# Design review: a helical minibinder against YunG

The target is the bacterial protein YunG, with the sequence: MPGTVPEFGERLSKAWSSDTSSKWSVERPALGQCSVSALVVQDVFGGELLKTRVGDDWHFYNQIDGRRFDLTAEQFEGAVSYDDLPASREDAFSDTSPEQYKALRAALEL

The starting design is an 84-residue minibinder: SNQQRAAKLEGMNEEQRREEFRRQFNRIANAAQRAIRAGSGATLEDFLADLERAMEPFLKYPELAAEFAEWREIFLRWVRRLLN

The predicted pose of the binder on its target:
């Protein structure tokens, strides 16, 4: 059993690296991680991918059992306005490479 | 090597050296992360020694030396989190 989504979020934060986002740093580990993380969360928990607009970029996150989970929200300084628009895996892969996706899965031992 | 890094830094301006400092810091942080994930038996003190060794060439530049104590504490907190 994979545990809870928040517990998985802690595992994610320890797995993020420069291999999963070119914007990674010790100070801002979640920066650039939303699409790759949403994909892997969906791999583990199922549910739907969601998206919203943040500035000029799409922000990806998850809906699982009817509840919203944004495990990379810490990358933002202010509150996010969640439009909860449906997203496809193709949408998320426009912002993440197959190599980054494979790297995150490997770091999580998936 | 430290000698190669020291020579490279001599050719940089202050802004470039600060960028290189941040790049090397984060490279060492990722290396510690990879080692811990792979089951390293290294201690917090071992990882700190790795950081200090790699960052030594930067410390002859006073502005970077003045900031290093702060960056050292950031590194320690991060490694402690990974070891827990």

The site on YunG centres on a helical stretch, Ser13 to Ala15, and the loop that follows it. This loop offers exposed backbone groups, hydrophobic surface at Trp24 and Val26, and a negative charge at Glu27. Target Ala107, on another helix, lies at the edge. The binder meets this surface with helices 2 and 4.

None of these binders has been made or assayed, and all structures and binding effects are computed. Each mutant carries one swap and is compared with the incumbent, the best design up to that point.

## The Ser13 edge and the Trp24–Val26 patch

The model suggests that R81E leaves affinity for YunG far lower than before. In the starting design, Arg81 on binder helix 4 hydrogen-bonds to target Ser13. With glutamate there, the binder cannot be placed reliably, so there are no new contacts to inspect. A shorter, negatively charged side chain may be unable to replace arginine's reach and hydrogen-bond donors. Arg81 stays.

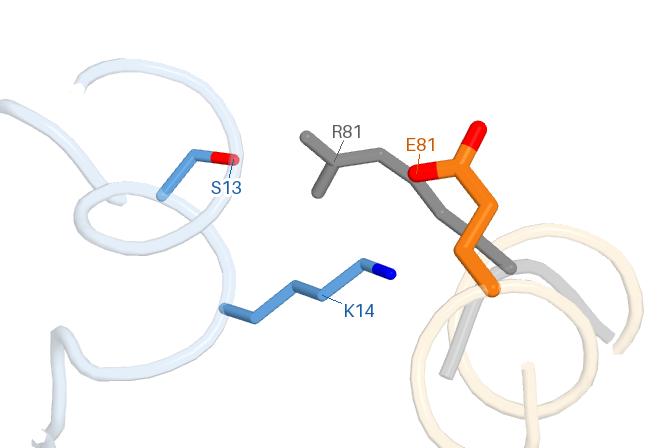
R81E is shown with the old side chain in gray, the new one in orange, and target Ser13 and Lys14 in blue. These views use one predicted model apiece and draw its polar contacts as dashes; the text goes by what most predictions agree on, which may be fewer bonds.

N26L on the binder sends predicted binding sharply down against the incumbent. Asn26, on helix 2, rests against target Trp24 and Ser25 and hydrogen-bonds to the backbone of target Val26. Leucine is similar in size but has no polar group to make that bond, and the mutant has no trustworthy docked structure. The amide probably helps fix the helix against the loop, and it is retained.

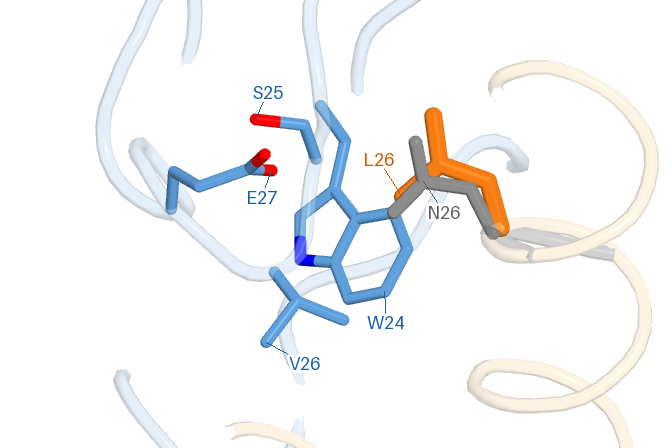
N26L is laid onto the earlier design's pose, beside target Trp24, Ser25, Val26 and Glu27.

The computed outcome of W78Y is a more stable complex. On binder helix 4, tyrosine covers target Trp24 and Val26 just as tryptophan does, while binder Asn30 loses its hydrogen bond to the backbone of target Ser18. These contacts do not explain the gain, though the smaller ring may fit the patch more comfortably. The Tyr78 mutant becomes the incumbent.

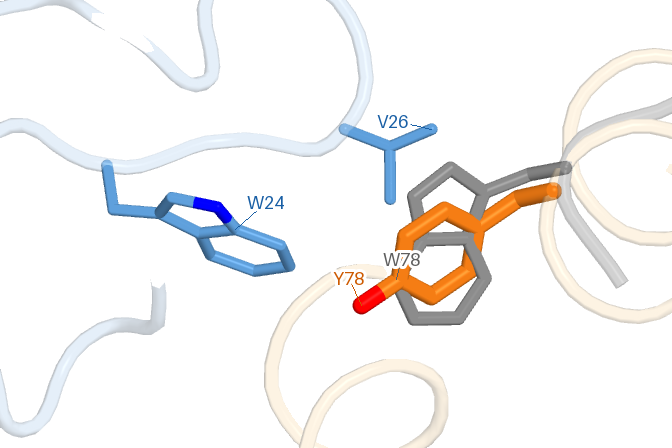
W78Y is shown with target Trp24 and Val26.

According to the model, R81I leaves affinity far below the incumbent's. In this background, binder Arg81 forms a salt bridge with target Glu10, hydrogen-bonds to Ser13 and lies along Lys14. Isoleucine can supply neither polar interaction, and no dependable binding mode emerges. Since an acidic and a hydrophobic replacement both fare badly, the position seems to need a long, positively charged side chain. The swap is dropped.

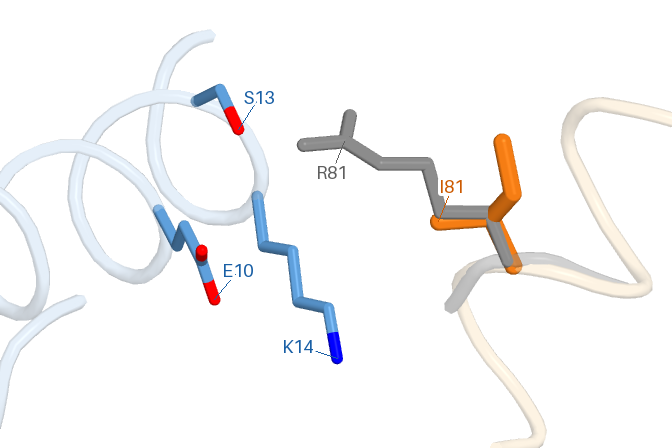
R81I is shown with target Glu10, Ser13 and Lys14.

## Glu27 and the surface facing helix 2

With E70R on the binder, predicted binding is up on the incumbent. Glu70, on helix 4, has no lasting contact with YunG, whereas arginine forms a salt bridge with target Glu27. Reversing the charge plausibly helps both by adding an attraction and by removing a like charge from the neighbourhood. Arg70 is carried forward with Tyr78.

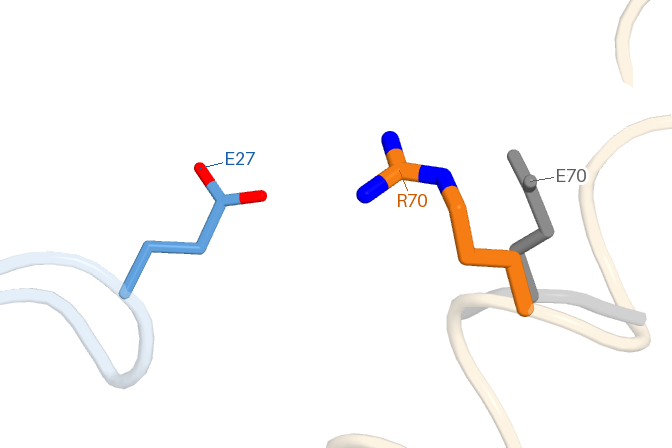
E70R is shown with target Glu27.

Q33M is predicted to destabilize the complex severely. Gln33, on binder helix 2, hydrogen-bonds to the target backbone at Lys14, Ala15 and Trp16, where helix gives way to loop. Methionine has comparable reach but lacks the amide, and the mutant's position on YunG is uncertain. Covering backbone polar groups without giving them a partner is a likely cost, and Gln33 stays.

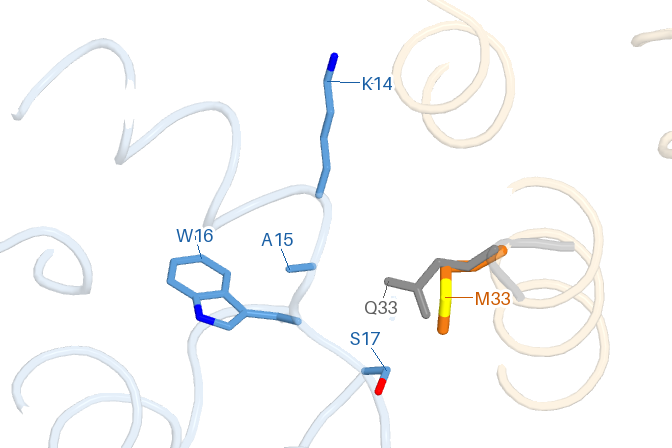
Q33M is shown with target Lys14, Ala15, Trp16 and Ser17.

The model suggests that F25I raises affinity for the target. Phe25, on binder helix 2, sits against target Val26, which the isoleucine only grazes. New contacts appear elsewhere: binder Ala29 and Trp71 both meet Val26, and binder Tyr78 reaches target Pro29. Removing the bulky ring may let both helices settle closer to the loop, outweighing the loss of the salt bridge between binder Arg81 and target Glu10. Ile25 joins the incumbent.

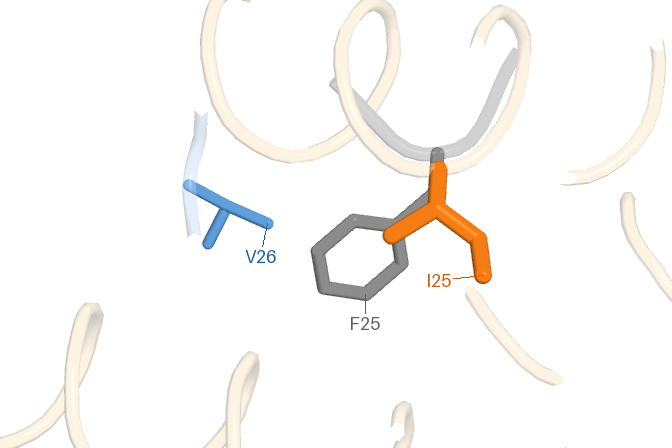
F25I is shown with target Val26.

R37Y on the binder takes modelled binding far below the incumbent's. Arg37, on helix 2, leans on target Ala107. Tyrosine keeps that contact, touches target Ala15 and adds a hydrogen bond to the Ala107 backbone, so the contacts do not account for the drop. Lost positive charge or the awkward fit of a rigid ring could be responsible. Arg37 is kept.

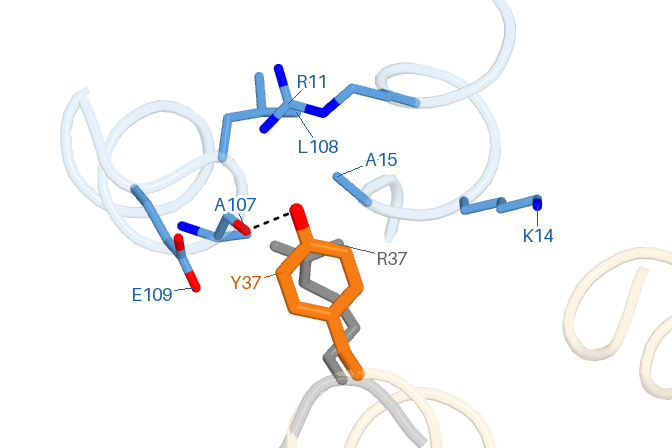
R37Y is shown with target Arg11, Lys14, Ala15, Ala107, Leu108 and Glu109.

The expected outcome of N30Q is a stabilized complex. Asn30, on binder helix 2, hydrogen-bonds to target Ser18 and contacts Trp24. Glutamine does the same, and also lies against target Ser17 and bonds to the Ser18 backbone. Its extra methylene appears to bring the amide within better reach of the loop.

Elsewhere, binder Arg34 loses a salt bridge with target Asp19, and binder Arg81 trades its hydrogen bond to target Ser13 for simple packing. The predicted gain survives these losses, and Gln30 is carried forward.

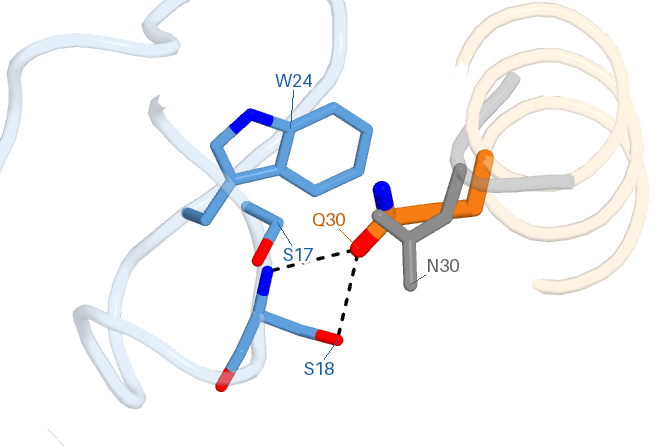
N30Q is shown with target Ser17, Ser18 and Trp24.

## The target loop from Ser17 to Pro29

The model suggests that I74V leaves affinity about where it was. Ile74, on binder helix 4, packs against target Val26 and Glu27, and valine reaches both despite being a carbon smaller. Either branched hydrophobic side chain seems sufficient. The incumbent keeps Ile74.

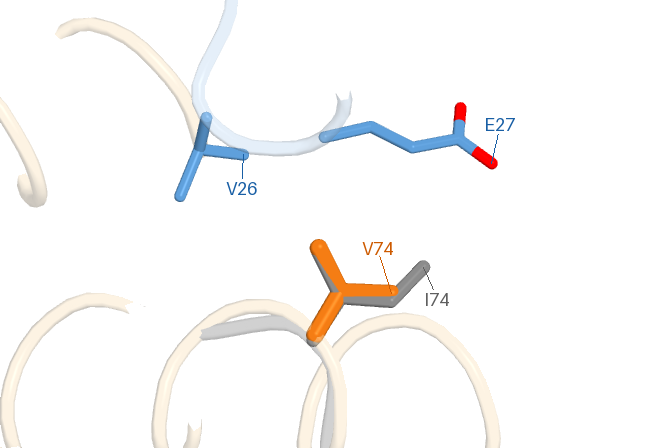
I74V is shown with target Val26 and Glu27.

With Q30F on the binder, predicted binding is down against the incumbent. Phenylalanine spreads over target Ser17, Asp19 and Trp24 but gives up glutamine's hydrogen bonds to the side chain and backbone of Ser18. Binder Arg81 also comes away from target Ser13. This polar part of the loop apparently gains more from hydrogen bonding than from aromatic cover, and Gln30 remains.

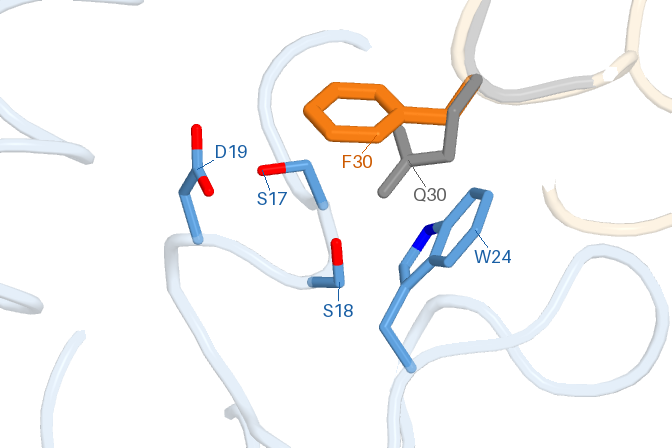
Q30F is shown with target Ser17, Ser18, Asp19 and Trp24.

The computed outcome of A29W is a greatly destabilized complex. Ala29, on binder helix 2, touches target Val26 with a side chain that is only a methyl group. The tryptophan mutant yields no credible bound arrangement, most likely because an indole cannot fit where the helix runs so close to the loop. Ala29 stays.

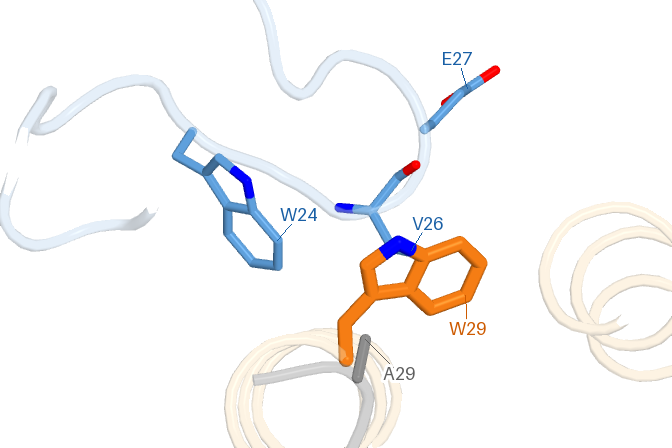
A29W is laid onto the earlier design's pose, beside target Trp24, Val26 and Glu27.

In the model, W71Y leaves affinity essentially as before. Trp71, on binder helix 4, lies against target Val26 and Glu27. Tyrosine holds on to Val26 and engages Glu27 through a hydrogen bond instead. The polar contact may roughly compensate for the smaller ring, and the incumbent retains Trp71.

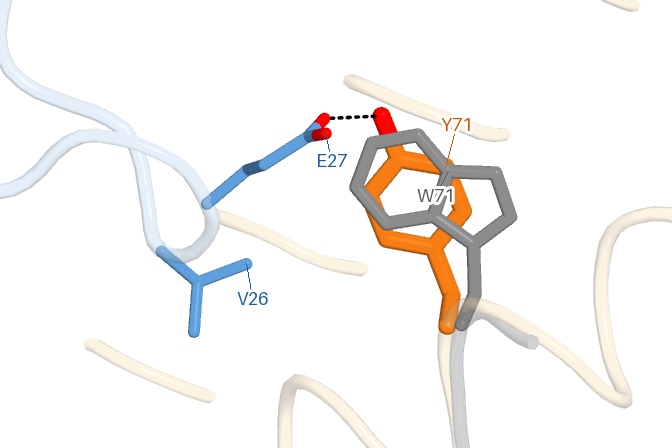
W71Y is shown with target Val26 and Glu27.

Y78F on the binder brings predicted binding down relative to the incumbent. Tyr78 contacts target Trp24, Val26 and Pro29, while phenylalanine keeps Trp24 and Val26 but loses Pro29. Only the hydroxyl differs, so it probably extends or positions the ring, although no hydrogen bond to the target is evident. Tyrosine, also preferred to tryptophan in an earlier background, stays.

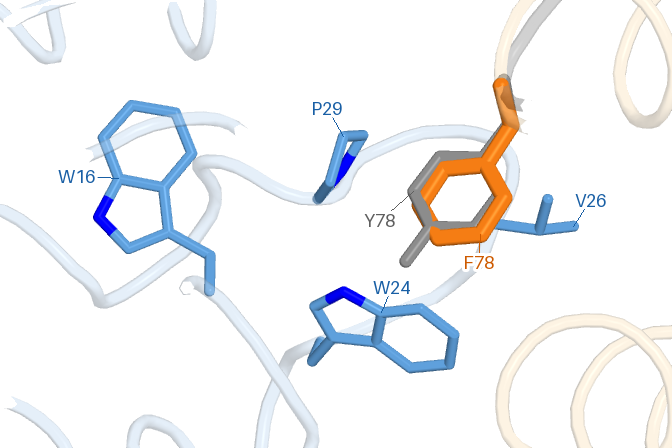
Y78F is shown with target Trp16, Trp24, Val26 and Pro29.

## Helix 1 and the rim around target Val26

N2Q is expected to leave the stability of the complex about unchanged. Position 2 is on binder helix 1, and neither asparagine nor glutamine makes a persistent contact with YunG. Binder Gln30 loses its packing against target Ser17 at no apparent cost. The result fits a conservative swap away from the interface, and it is not adopted.

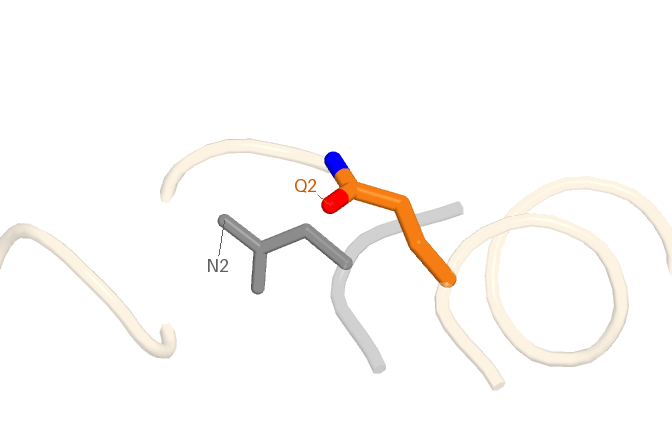
N2Q is shown with no target residue near enough to be drawn.

The model suggests that I74Q leaves affinity lower than before. Binder Ile74 touches both target Val26 and Glu27, but glutamine keeps only Glu27. Binder Gln30 also loses contact with target Ser17, as does binder Tyr78 with target Pro29. Given that valine is tolerated, hydrophobic contact with Val26 seems to matter more here than exact size. Ile74 is kept.

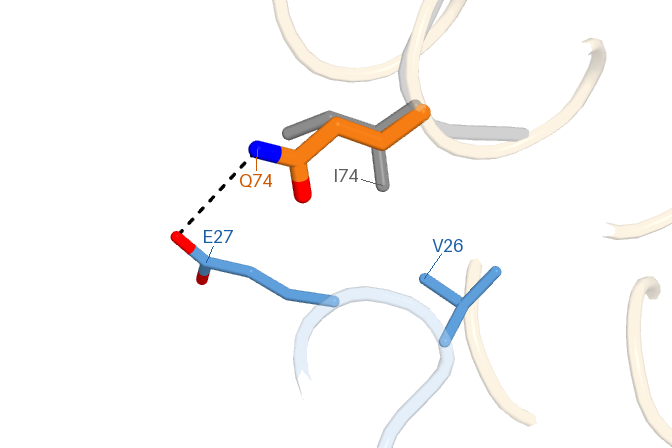
I74Q is shown with target Val26 and Glu27.

With I25L on the binder, predicted binding is about level with the incumbent. Ile25 makes only glancing contact with target Val26, and leucine has no consistent contact at all. This supports the inference that F25I helps by clearing away bulk, with little owed to isoleucine's own packing. The incumbent stands.

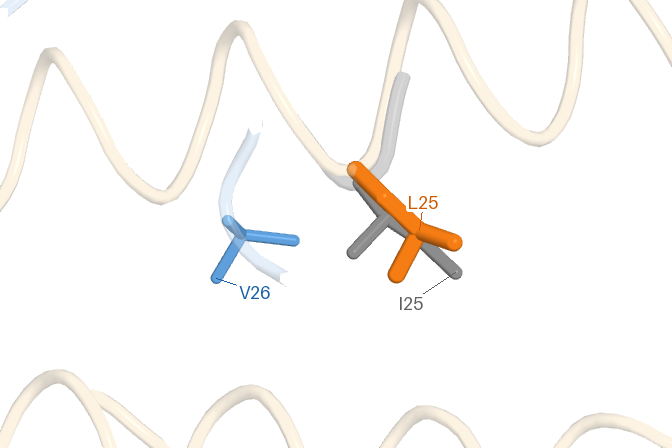
I25L is shown with target Val26.

## The whole interface

The best design overall carries F25I, N30Q, E70R and W78Y: SNQQRAAKLEGMNEEQRREEFRRQINRIAQAAQRAIRAGSGATLEDFLADLERAMEPFLKYPELAAEFARWREIFLRYVRRLLN

It is predicted to bind far better than the starting design, and its interface is modelled with confidence.

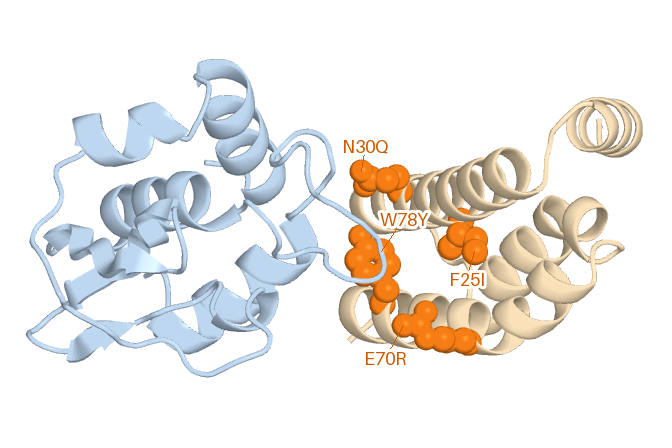
The whole final complex is shown with the target in pale blue, the binder in pale orange and the side chains that differ from the start as orange spheres.

On binder helix 2, the predictions favor amides that pair with YunG's exposed backbone: Asn26 with target Val26, Gln30 with target Ser18, and Gln33 with target Lys14 and Trp16. The hydrophobic replacement tried at each lowers predicted binding, most sharply at positions 26 and 33.

Around target Val26, they favor hydrophobic side chains of carefully matched size. The binder does best with a small Ala29, isoleucine or leucine at 25, tryptophan or tyrosine at 71, isoleucine or valine at 74, and tyrosine at 78, where the ring spans target Trp24, Val26 and Pro29.

At the edges, they favor arginine. Binder Arg70 pairs with target Glu27, Arg37 rests on target Ala107, and Arg81 lies against target Ser13 while forming, in the final complex, a salt bridge with target Glu74. Binder Leu82 and the backbone of Asn84 also contact target Lys14, though no mutant probes them.

The predictions argue against a large ring at binder position 25 or 29, tyrosine at 37, a polar residue such as glutamine at 74, phenylalanine or tryptophan at 78, and glutamate or isoleucine at 81. Overall, they favor a binder that satisfies the loop's backbone, leaves room for target Val26 and meets the nearby acidic residues with positive charge.